Biochemist: An arginine stands out in this site on the glycerol operon regulatory protein of Paenibacillus larvae, with loops from both chains of an antibody Fv gathered around it.

The target sequence is: MTKVVDNMLKTLEKSLDLLEHFTEETPSWGVRELAKKMGLSHSIVYRILATYKKRGYLRQNPDTKKYELGLKFWGFGRLVQVG

The starting Fv is: VH: QVQLQQSDAELVKPGASVKISCKASGYTFTIEEMHWAKQKPEQGLEWIGYIDPNNGDTKYNEKFKGKATLTADKSSSTAYMQLNSLTSEDSAVYFCKRQYSPHWGQGTTLTVSS VL: DIQMTQSPASLSVSVGETVTITCRASENINNSVAWYQQKQGKSPQLLVYAASDLEDGVPSRFSGSGSGTQYSLKINSLQSEDFGSYYCQHDYTYLYTFGGGTRLEIK

Modelled complex:
């Protein structure tokens, strides 16, 4: 029972941890470099990034193939600031 | 829908060359490398190499250097593999596959027969 | 290059049995292992990625496990549609390598 609940939450935690790697110093990431940084397999990192991209939270530069934060996060920041 | 559509089966004579195509649709062709693999009848999969379709950079399995040449055409979203100096050892099914996405082409059967 | 050693090469089993296929990497690949099923005349189909994560739509009787250099695919309560060939593959580097494959045949 506890193991099943932990598995369901682990993907969400990895997805949230991933976002914290986007900083002023490193605003964009490729799949393999981010996977190395996080100690995760490329396929897990790819699926997280692709999901964020599909939902508009990240965007991908077609020339560099790197991902960066999308404008949805600015909208969330605006709501927090106003409130 | 992501699709990788490969060219039709080929029957060729020893010593000839062949060019197999893999047409991509349903995604931006330049965002992922394209890999190629070989599978002889009743045998396992063998990696050939990849191409970056954005800039044309390639990497080959050493075994296939001089045998295979990978190219890509951004305007038609199509990757190509040319196989030179064909022998019966080149008779196989050849697949294209995206780097990270689990999408494979349907395979192209090459038969080299005298 | 990272070598993938897969065993057994073939297996003759009956419907309802449990099967385990193993794959050993020549170095630590940090769970960067995929398992594919291939039916005759078809392209490979992904079953498991990242050593233990099941692809959407794959029956739960399939499971992957392992870490470091040792990895396994387990099929519980084999069904008739499960016969075919199975391959492990690492994606730890761009230089992909495949295991030699396991042919799973009906007894």
């Amino acid at each position: 029972m506890t193991k099943v609940v932990d598995n369901m939450l682990k993907t969400l935690e990895k997805s949230l941890d991933l976002l914290e790697h986007f900083t002023e110093e490193t605003p964009s990431w490729g799949v393999r470099e981010l996977a190395k940084k996080m100690g995760l397999s490329h396929s897990i990192v790819y699926r997280i990034l692709a999901t964020y991209k599909k939902r508009g939270y990240l965007r991908q530069n077609p020339d560099t193939k790197k991902y960066e934060l999308g404008l949805k996060f600015w909208g969330f920041g605006r709501l927090v600031q106003v409130g | 829908q992501v699709q990788l559509q490969q060219s039709d089966a080929e029957l060729v004579k020893p010593g000839a060359s062949v060019k197999i195509s893999c047409k991509a649709s349903g995604y931006t062709f330049t965002i992922e490398e394209m890999h190629w693999a070989k599978q002889k009848p009743e045998q396992g999969l063998e990696w050939i190499g990849y191409i970056d379709p954005n800039n044309g950079d390639t990497k080959y399995n050493e075994k296939f250097k001089g045998k295979a040449t990978l190219t890509a055409d951004k305007s038609s979203s199509t990757a190509y593999m040319q196989l030179n100096s064909l022998t019966s050892e080149d008779s196989a099914v050849y697949f294209c596959k995206r780097q990270y996405s689990p999408h494979w082409g349907q395979g192209t059967t090459l038969t080299v027969s005298s | 290059d990272i070598q993938m050693t897969q065993s057994p090469a073939s297996l003759s089993v009956s419907v309802g049995e449990t099967v385990t296929i193993t794959c050993r990497a020549s170095e630590n690949i940090n769970n960067s292992v995929a398992w594919y099923q291939q039916k005759q005349g078809k392209s490979p189909q992904l079953l498991v990625y990242a050593a233990s994560d099941l692809e959407d739509g794959v029956p739960s009787r399939f499971s992957g496990s392992g870490s470091g250099t040792q990895y396994s695919l387990k099929i519980n309560s084999l069904q008739s549609e499960d016969f075919g060939s199975y391959y492990c593959q690492h994606d730890y580097t761009y230089l992909y390598t495949f295991g030699g494959g396991t042919r799973l045949e009906i007894k």

How do they meet?

Structural biologist: That arginine, target R32, lies against heavy Y100 and light CDR-L3. The heavy chain also reaches target Y46 and the stretch from Q60 to K65, while the light chain covers target H42, S43, I44 and R47. Antibody residues are always marked heavy or light, and numbering runs sequentially along each chain. Every structure and every gain or loss in binding here is a computational prediction, unconfirmed by measurement.

Biochemist: What happens with heavy I31→V + light S32→D + light T93→E?

Structural biologist: The variant is a predicted gain and becomes the baseline. In CDR-H1, the smaller heavy V31 keeps target Q60 but lets go of P62. In CDR-L1, light D32 hydrogen-bonds to target S41 and rests against H42, both of which serine only grazed. Light E93, like the threonine, hardly reaches target R32. Heavy Y100 and light D91 also add contacts with target H42. This comparison cannot divide the credit.

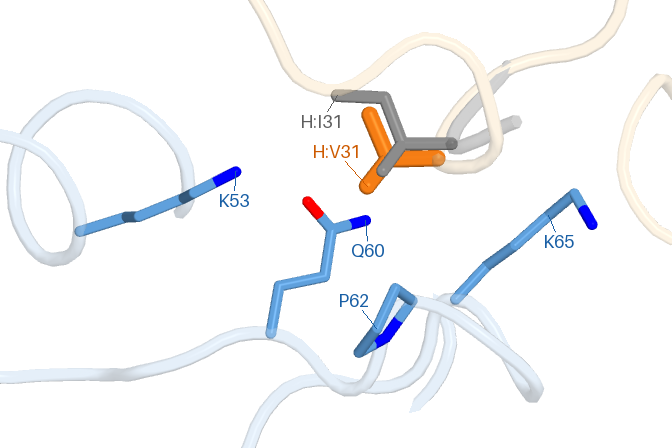
Heavy I31→V near target Q60 and P62, with the old side chain gray, the new one orange and target residues blue. Only one of the repeated predictions is pictured each time, with dashes for its possible hydrogen bonds; a bond that most other predictions lack is treated as absent in the text.

Biochemist: And heavy D52→G + light Y49→D + light E55→W?

Structural biologist: That combination is computed to be unfavorable, so the baseline stands. Glycine removes the heavy D52 salt bridge to target K65, and tryptophan removes the light E55 bridge to target R47. Light D49 and D53 now pair with R47, and heavy E33 with K65, but these substitutes apparently fail to make up for the original pairs and the tyrosine's packing.

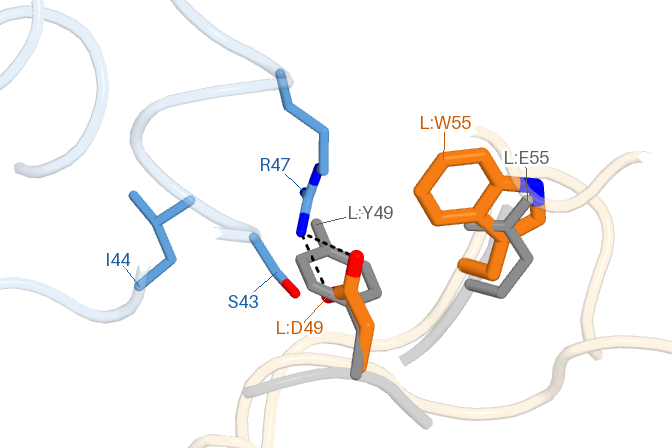
Light Y49→D + light E55→W beside target S43, I44 and R47.

Biochemist: How does heavy Y100→L fare, in CDR-H3?

Structural biologist: It gives a large predicted loss. The tyrosine nestles among target V31, R32, H42 and Y46 and hydrogen-bonds to R32. Leucine retains only Y46, probably because it is too short to span this patch, and it has no polar tip.

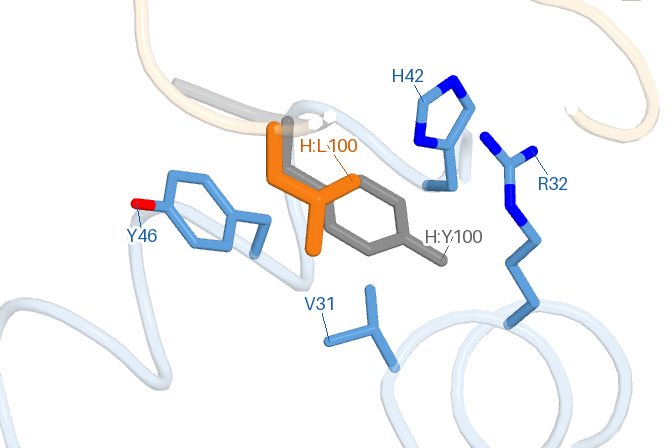
Heavy Y100→L among target V31, R32, H42 and Y46.

Biochemist: What about its neighbor, heavy Q99→E?

Structural biologist: This edit is computed to be favorable and joins the baseline. Glutamine only brushes target R32, whereas glutamate, nearly the same shape but negatively charged, forms a salt bridge with it. Light Y96 also gains a hydrogen bond to that arginine. Together these seem to outweigh a lost bond from the heavy T30 backbone to target K65.

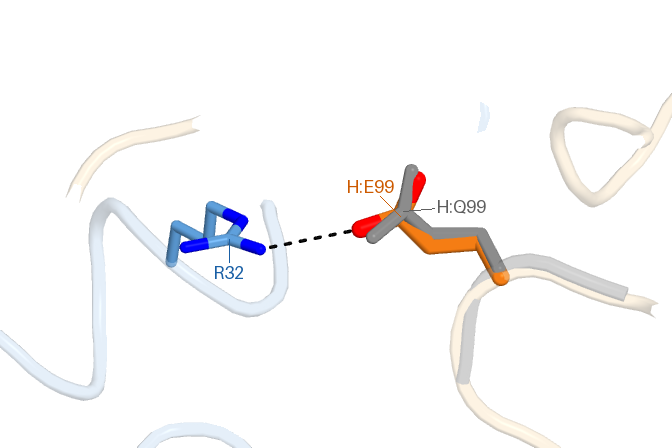
Heavy Q99→E next to target R32.

Biochemist: What does heavy E33→I do in CDR-H1?

Structural biologist: It brings a predicted loss. Glutamate lies against target K65, while isoleucine scarcely meets it and offers no complementary charge. The heavy T30 bond to K65 returns, but light Y96 loses its bond to target R32, so the cost may extend beyond the edited position.

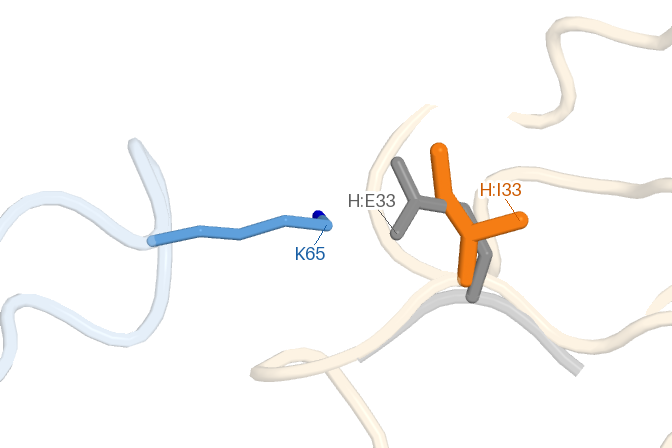
Heavy E33→I beside target K65.

Biochemist: Suppose the variant is heavy D52→I + light D32→H + light A50→G.

Structural biologist: The predicted loss is large. In the baseline, those positions pair with target K65, lean on H42 and cover I44, respectively. The variant cannot be placed reliably on the target, so its contacts are unknown and no single edit can be blamed.

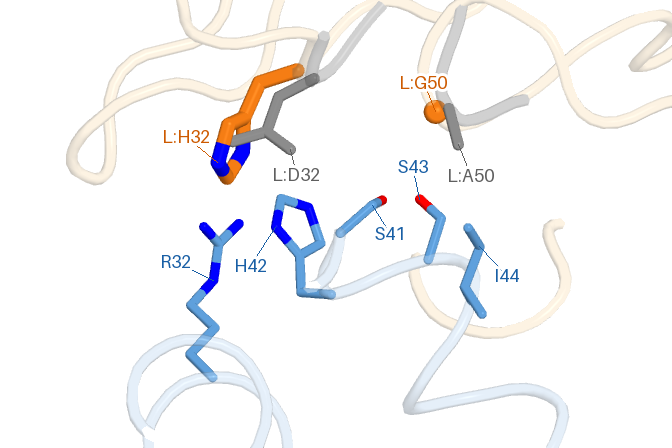
Light D32→H + light A50→G, laid onto the baseline pose near target H42 and I44.

Biochemist: And light Y49→D by itself?

Structural biologist: It is computed to be strongly unfavorable. This framework tyrosine lies across target S43 and R47. Aspartate hydrogen-bonds to S43 and forms a salt bridge with R47, which sounds attractive, but the ring's broad surface is gone, and heavy Y100 stops packing against target R32. With light E55 already pairing with R47, another acid may add little.

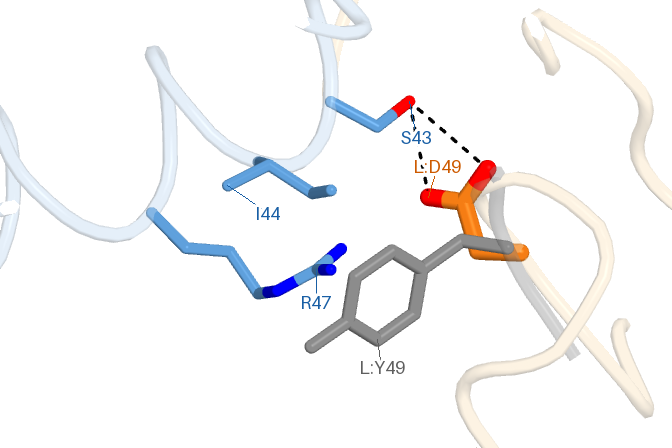
Light Y49→D with target S43, I44 and R47.

Biochemist: How about heavy E99→Q + light N30→Y + light D32→S?

Structural biologist: A large predicted loss follows. The reversions give up the salt bridge to target R32 and the close contact with H42. Light Y30 merely skims target S41, where asparagine had no lasting contact. Heavy Y100 also loses its hold on R32, and new backbone bonds from light D91 and Y92 apparently cannot compensate.

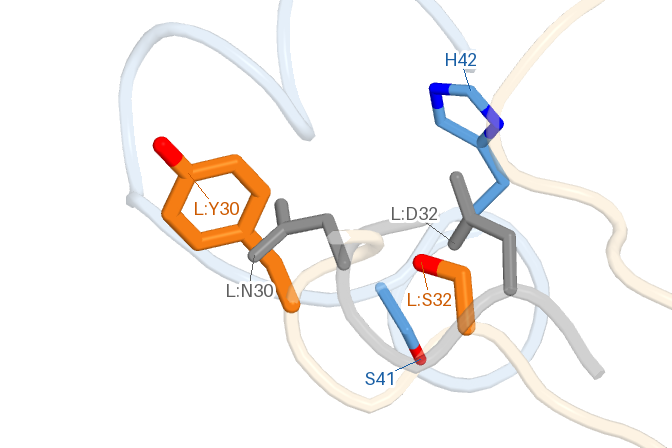
Light D32→S + light N30→Y near target S41 and H42.

Biochemist: What comes of light A50→W, in CDR-L2?

Structural biologist: That is computed to be very unfavorable. Alanine sits against target I44. Tryptophan keeps I44 and reaches target K14, but packing is lost between light Y49 and target S43, light D32 and target H42, and heavy Y100 and target R32. The bulky ring probably nudges the surrounding interface out of place.

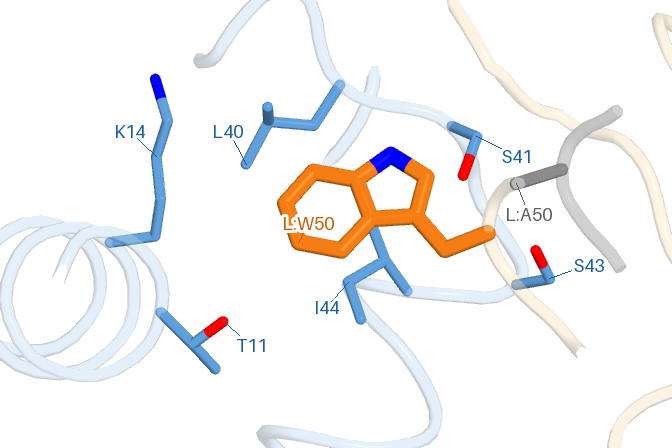
Light A50→W near target K14, S43 and I44.

Biochemist: And light A50→R?

Structural biologist: Another large predicted loss, so alanine stays. There is no trustworthy pose to explain it, although it fits the idea that the space beside target I44 suits a small nonpolar group.

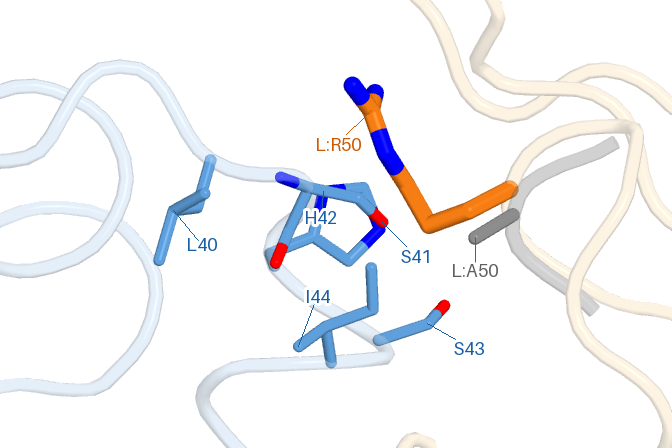
Light A50→R, superimposed on the baseline pose beside target S43 and I44.

Biochemist: Take heavy V31→W + heavy Y100→W + light Y49→Q.

Structural biologist: Together they are computed to be strongly unfavorable. Heavy W31 reaches target K53 but lacks valine's backbone bond to Q60. Heavy W100 covers the same residues as tyrosine without the hydrogen bond to target R32. Light Q49 leaves target R47 and hardly meets S43. Heavy T30 and N54 also lose their bonds to the target's P62 and D63 backbone, so several causes are plausible.

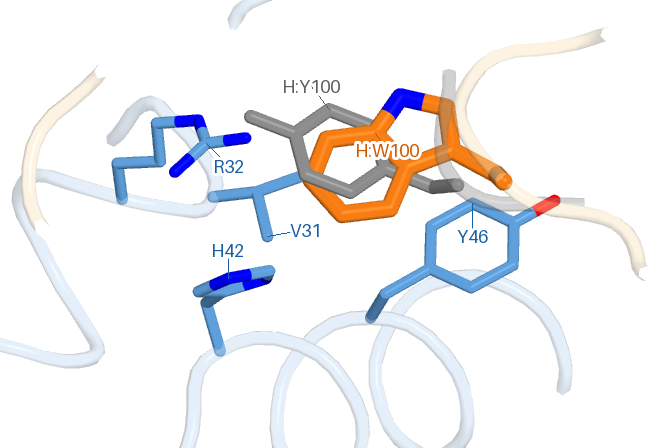
Heavy Y100→W among target V31, R32, H42 and Y46.

Biochemist: What about heavy N54→V, in CDR-H2?

Structural biologist: It is a predicted gain and is carried forward. Asparagine touches target D63 and hydrogen-bonds to its backbone. Valine gives up that bond but fits against both D63 and K65, while heavy V31 slips off target P62. Nonpolar contact along the lysine may be worth more than a hydrogen bond for which water can compete.

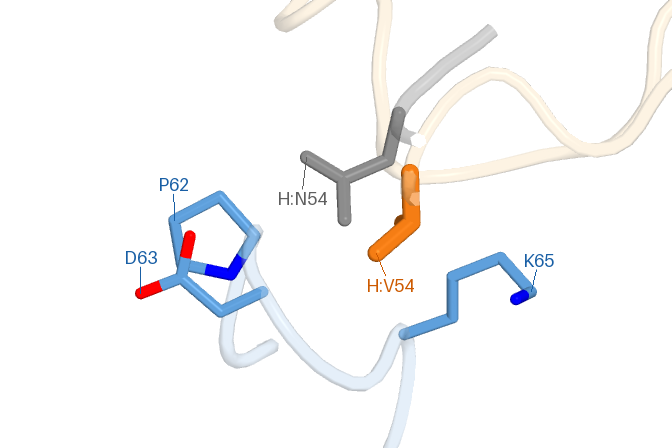
Heavy N54→V beside target P62, D63 and K65.

Biochemist: From there, heavy D52→Y + heavy V54→D + light D53→W?

Structural biologist: The result is a large predicted loss. Heavy Y52 touches target K65 but cannot form the salt bridge. Heavy D54 has only faint contact with target P62 and D63, perhaps repelled by the latter's charge. Light W53 covers target T11 and I44, where aspartate only grazed I44, yet heavy T30 and V31 lose hydrogen bonds to target P62 and Q60. The individual effects remain entangled.

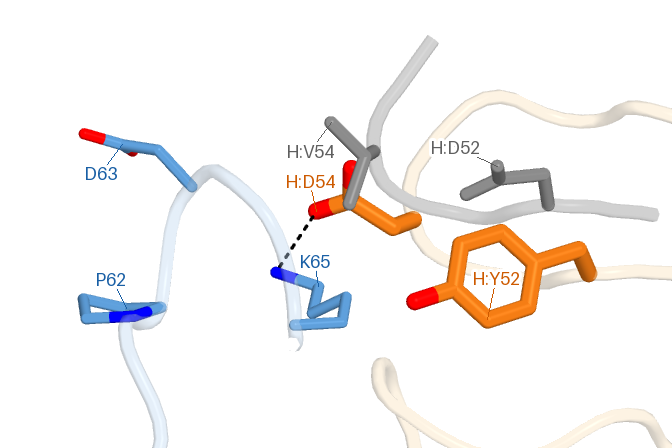
Heavy V54→D + heavy D52→Y near target P62, D63 and K65.

Biochemist: How does heavy Y100→M compare with the baseline?

Structural biologist: It is computed to be unfavorable. The long, flexible methionine still reaches target V31, R32, H42 and Y46, which may explain why the penalty is milder than with leucine. It lacks the flat ring, however, and the hydrogen bond to R32 disappears.

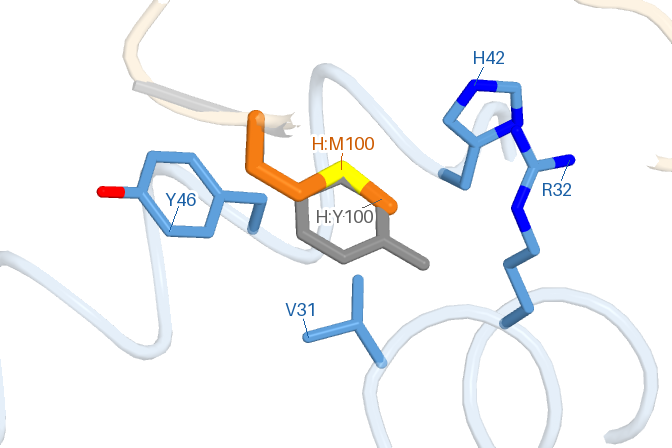
Heavy Y100→M with target V31, R32, H42 and Y46.

Biochemist: And heavy V31→D?

Structural biologist: A predicted loss. Aspartate keeps valine's packing and backbone bond with target Q60 and adds a salt bridge to K53, so the contacts do not explain the result. Possibly the new pair fails to repay the cost of stripping water from the carboxylate.

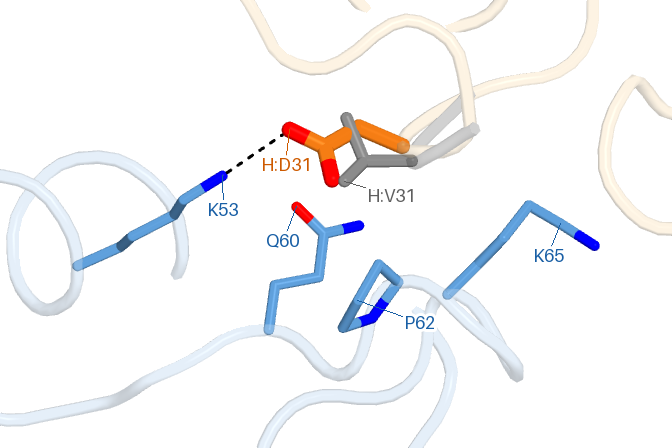
Heavy V31→D near target K53 and Q60.

Biochemist: What does light D91→Q do in CDR-L3?

Structural biologist: The edit is computed to be unfavorable. Aspartate rests against target H42 and hydrogen-bonds to it through its side chain. Glutamine keeps the backbone bond to target R32, but its side chain bonds to S43, leaving a backbone bond to H42. Light D32 also comes away from H42, suggesting that a close fit around this histidine matters.

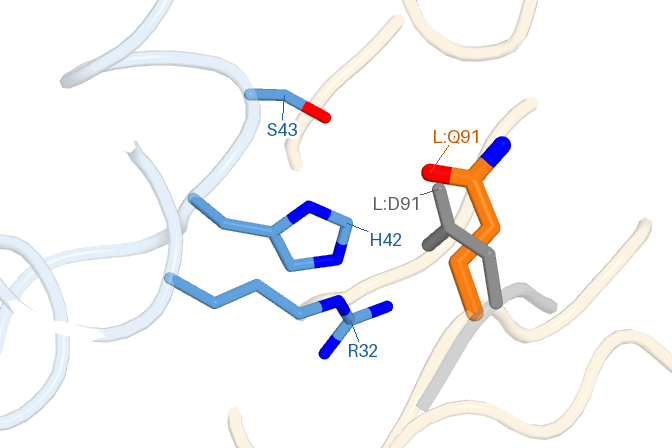
Light D91→Q beside target R32, H42 and S43.

Biochemist: What about heavy Y100→R?

Structural biologist: Here the predicted loss is large. Arginine preserves contact with target V31 and Y46 and hydrogen-bonds to H42, but it places a positive charge close to R32, where tyrosine offered a hydrogen bond. Repulsion is a likely contributor.

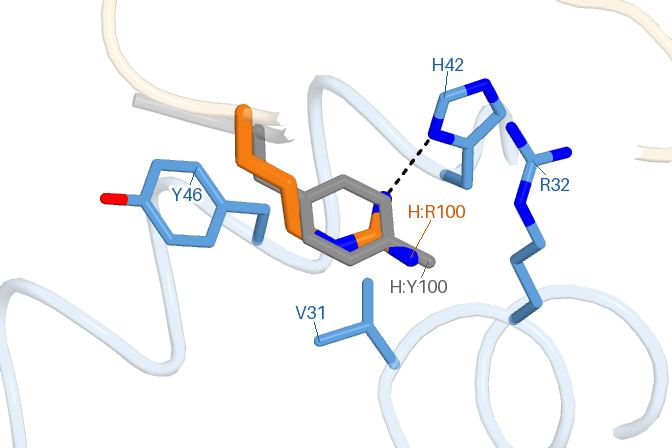
Heavy Y100→R among target V31, R32, H42 and Y46.

Biochemist: And light D32→S alone?

Structural biologist: That reversion is computed to be strongly unfavorable. Aspartate lies against target H42, while serine only brushes S41, and an added backbone bond from light D91 to H42 does not rescue it. This isolates light D32 as valuable in the current baseline, though the modest contact change may not account for the whole effect.

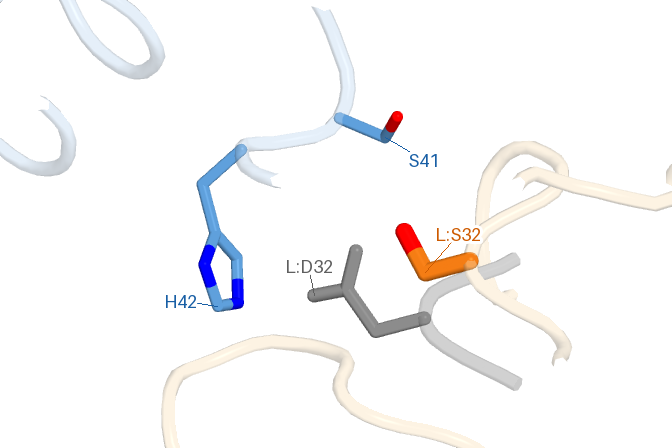
Light D32→S next to target S41 and H42.

Biochemist: Which design comes out best overall?

Structural biologist: The one carrying heavy I31→V + heavy N54→V + heavy Q99→E + light S32→D + light T93→E. It shows a large predicted gain over the start, with a confidently modelled interface.

Its sequence is: VH: QVQLQQSDAELVKPGASVKISCKASGYTFTVEEMHWAKQKPEQGLEWIGYIDPVNGDTKYNEKFKGKATLTADKSSSTAYMQLNSLTSEDSAVYFCKREYSPHWGQGTTLTVSS VL: DIQMTQSPASLSVSVGETVTITCRASENINNDVAWYQQKQGKSPQLLVYAASDLEDGVPSRFSGSGSGTQYSLKINSLQSEDFGSYYCQHDYEYLYTFGGGTRLEIK

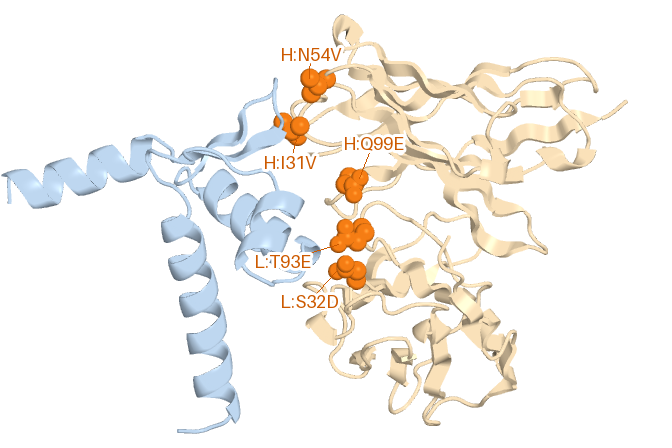
The whole final complex, with the target pale blue, the binder pale orange and side chains that differ from the start as orange spheres.

Biochemist: So what does this target want from a binder?

Structural biologist: The predictions favor surrounding target R32 with an acid at heavy 99 and tyrosines at heavy 100, light 94 and light 96. Heavy Y100 appears to need both its broad ring and its hydrogen bond. Around target H42, they favor aspartates at light 32 and 91. Further along that helix, light Y49 covers S43 and R47, light E55 pairs with R47, and the small light A50 fits against I44.

At target K65, they favor the acidic heavy D52 and E33 alongside a compact, nonpolar heavy V54. Heavy E32 bonds to target Y46 and heavy V31 meets Q60, although neither heavy I31→V nor light T93→E is assessed alone.

They disfavor a positive charge beside target R32, bulk at light 50, and removing the acids around R32, H42 and K65. They also disfavor swapping a well-fitted side chain for an acid simply because a basic residue is near: aspartate at light 49 or heavy 31 makes a new salt bridge and still gives a predicted loss.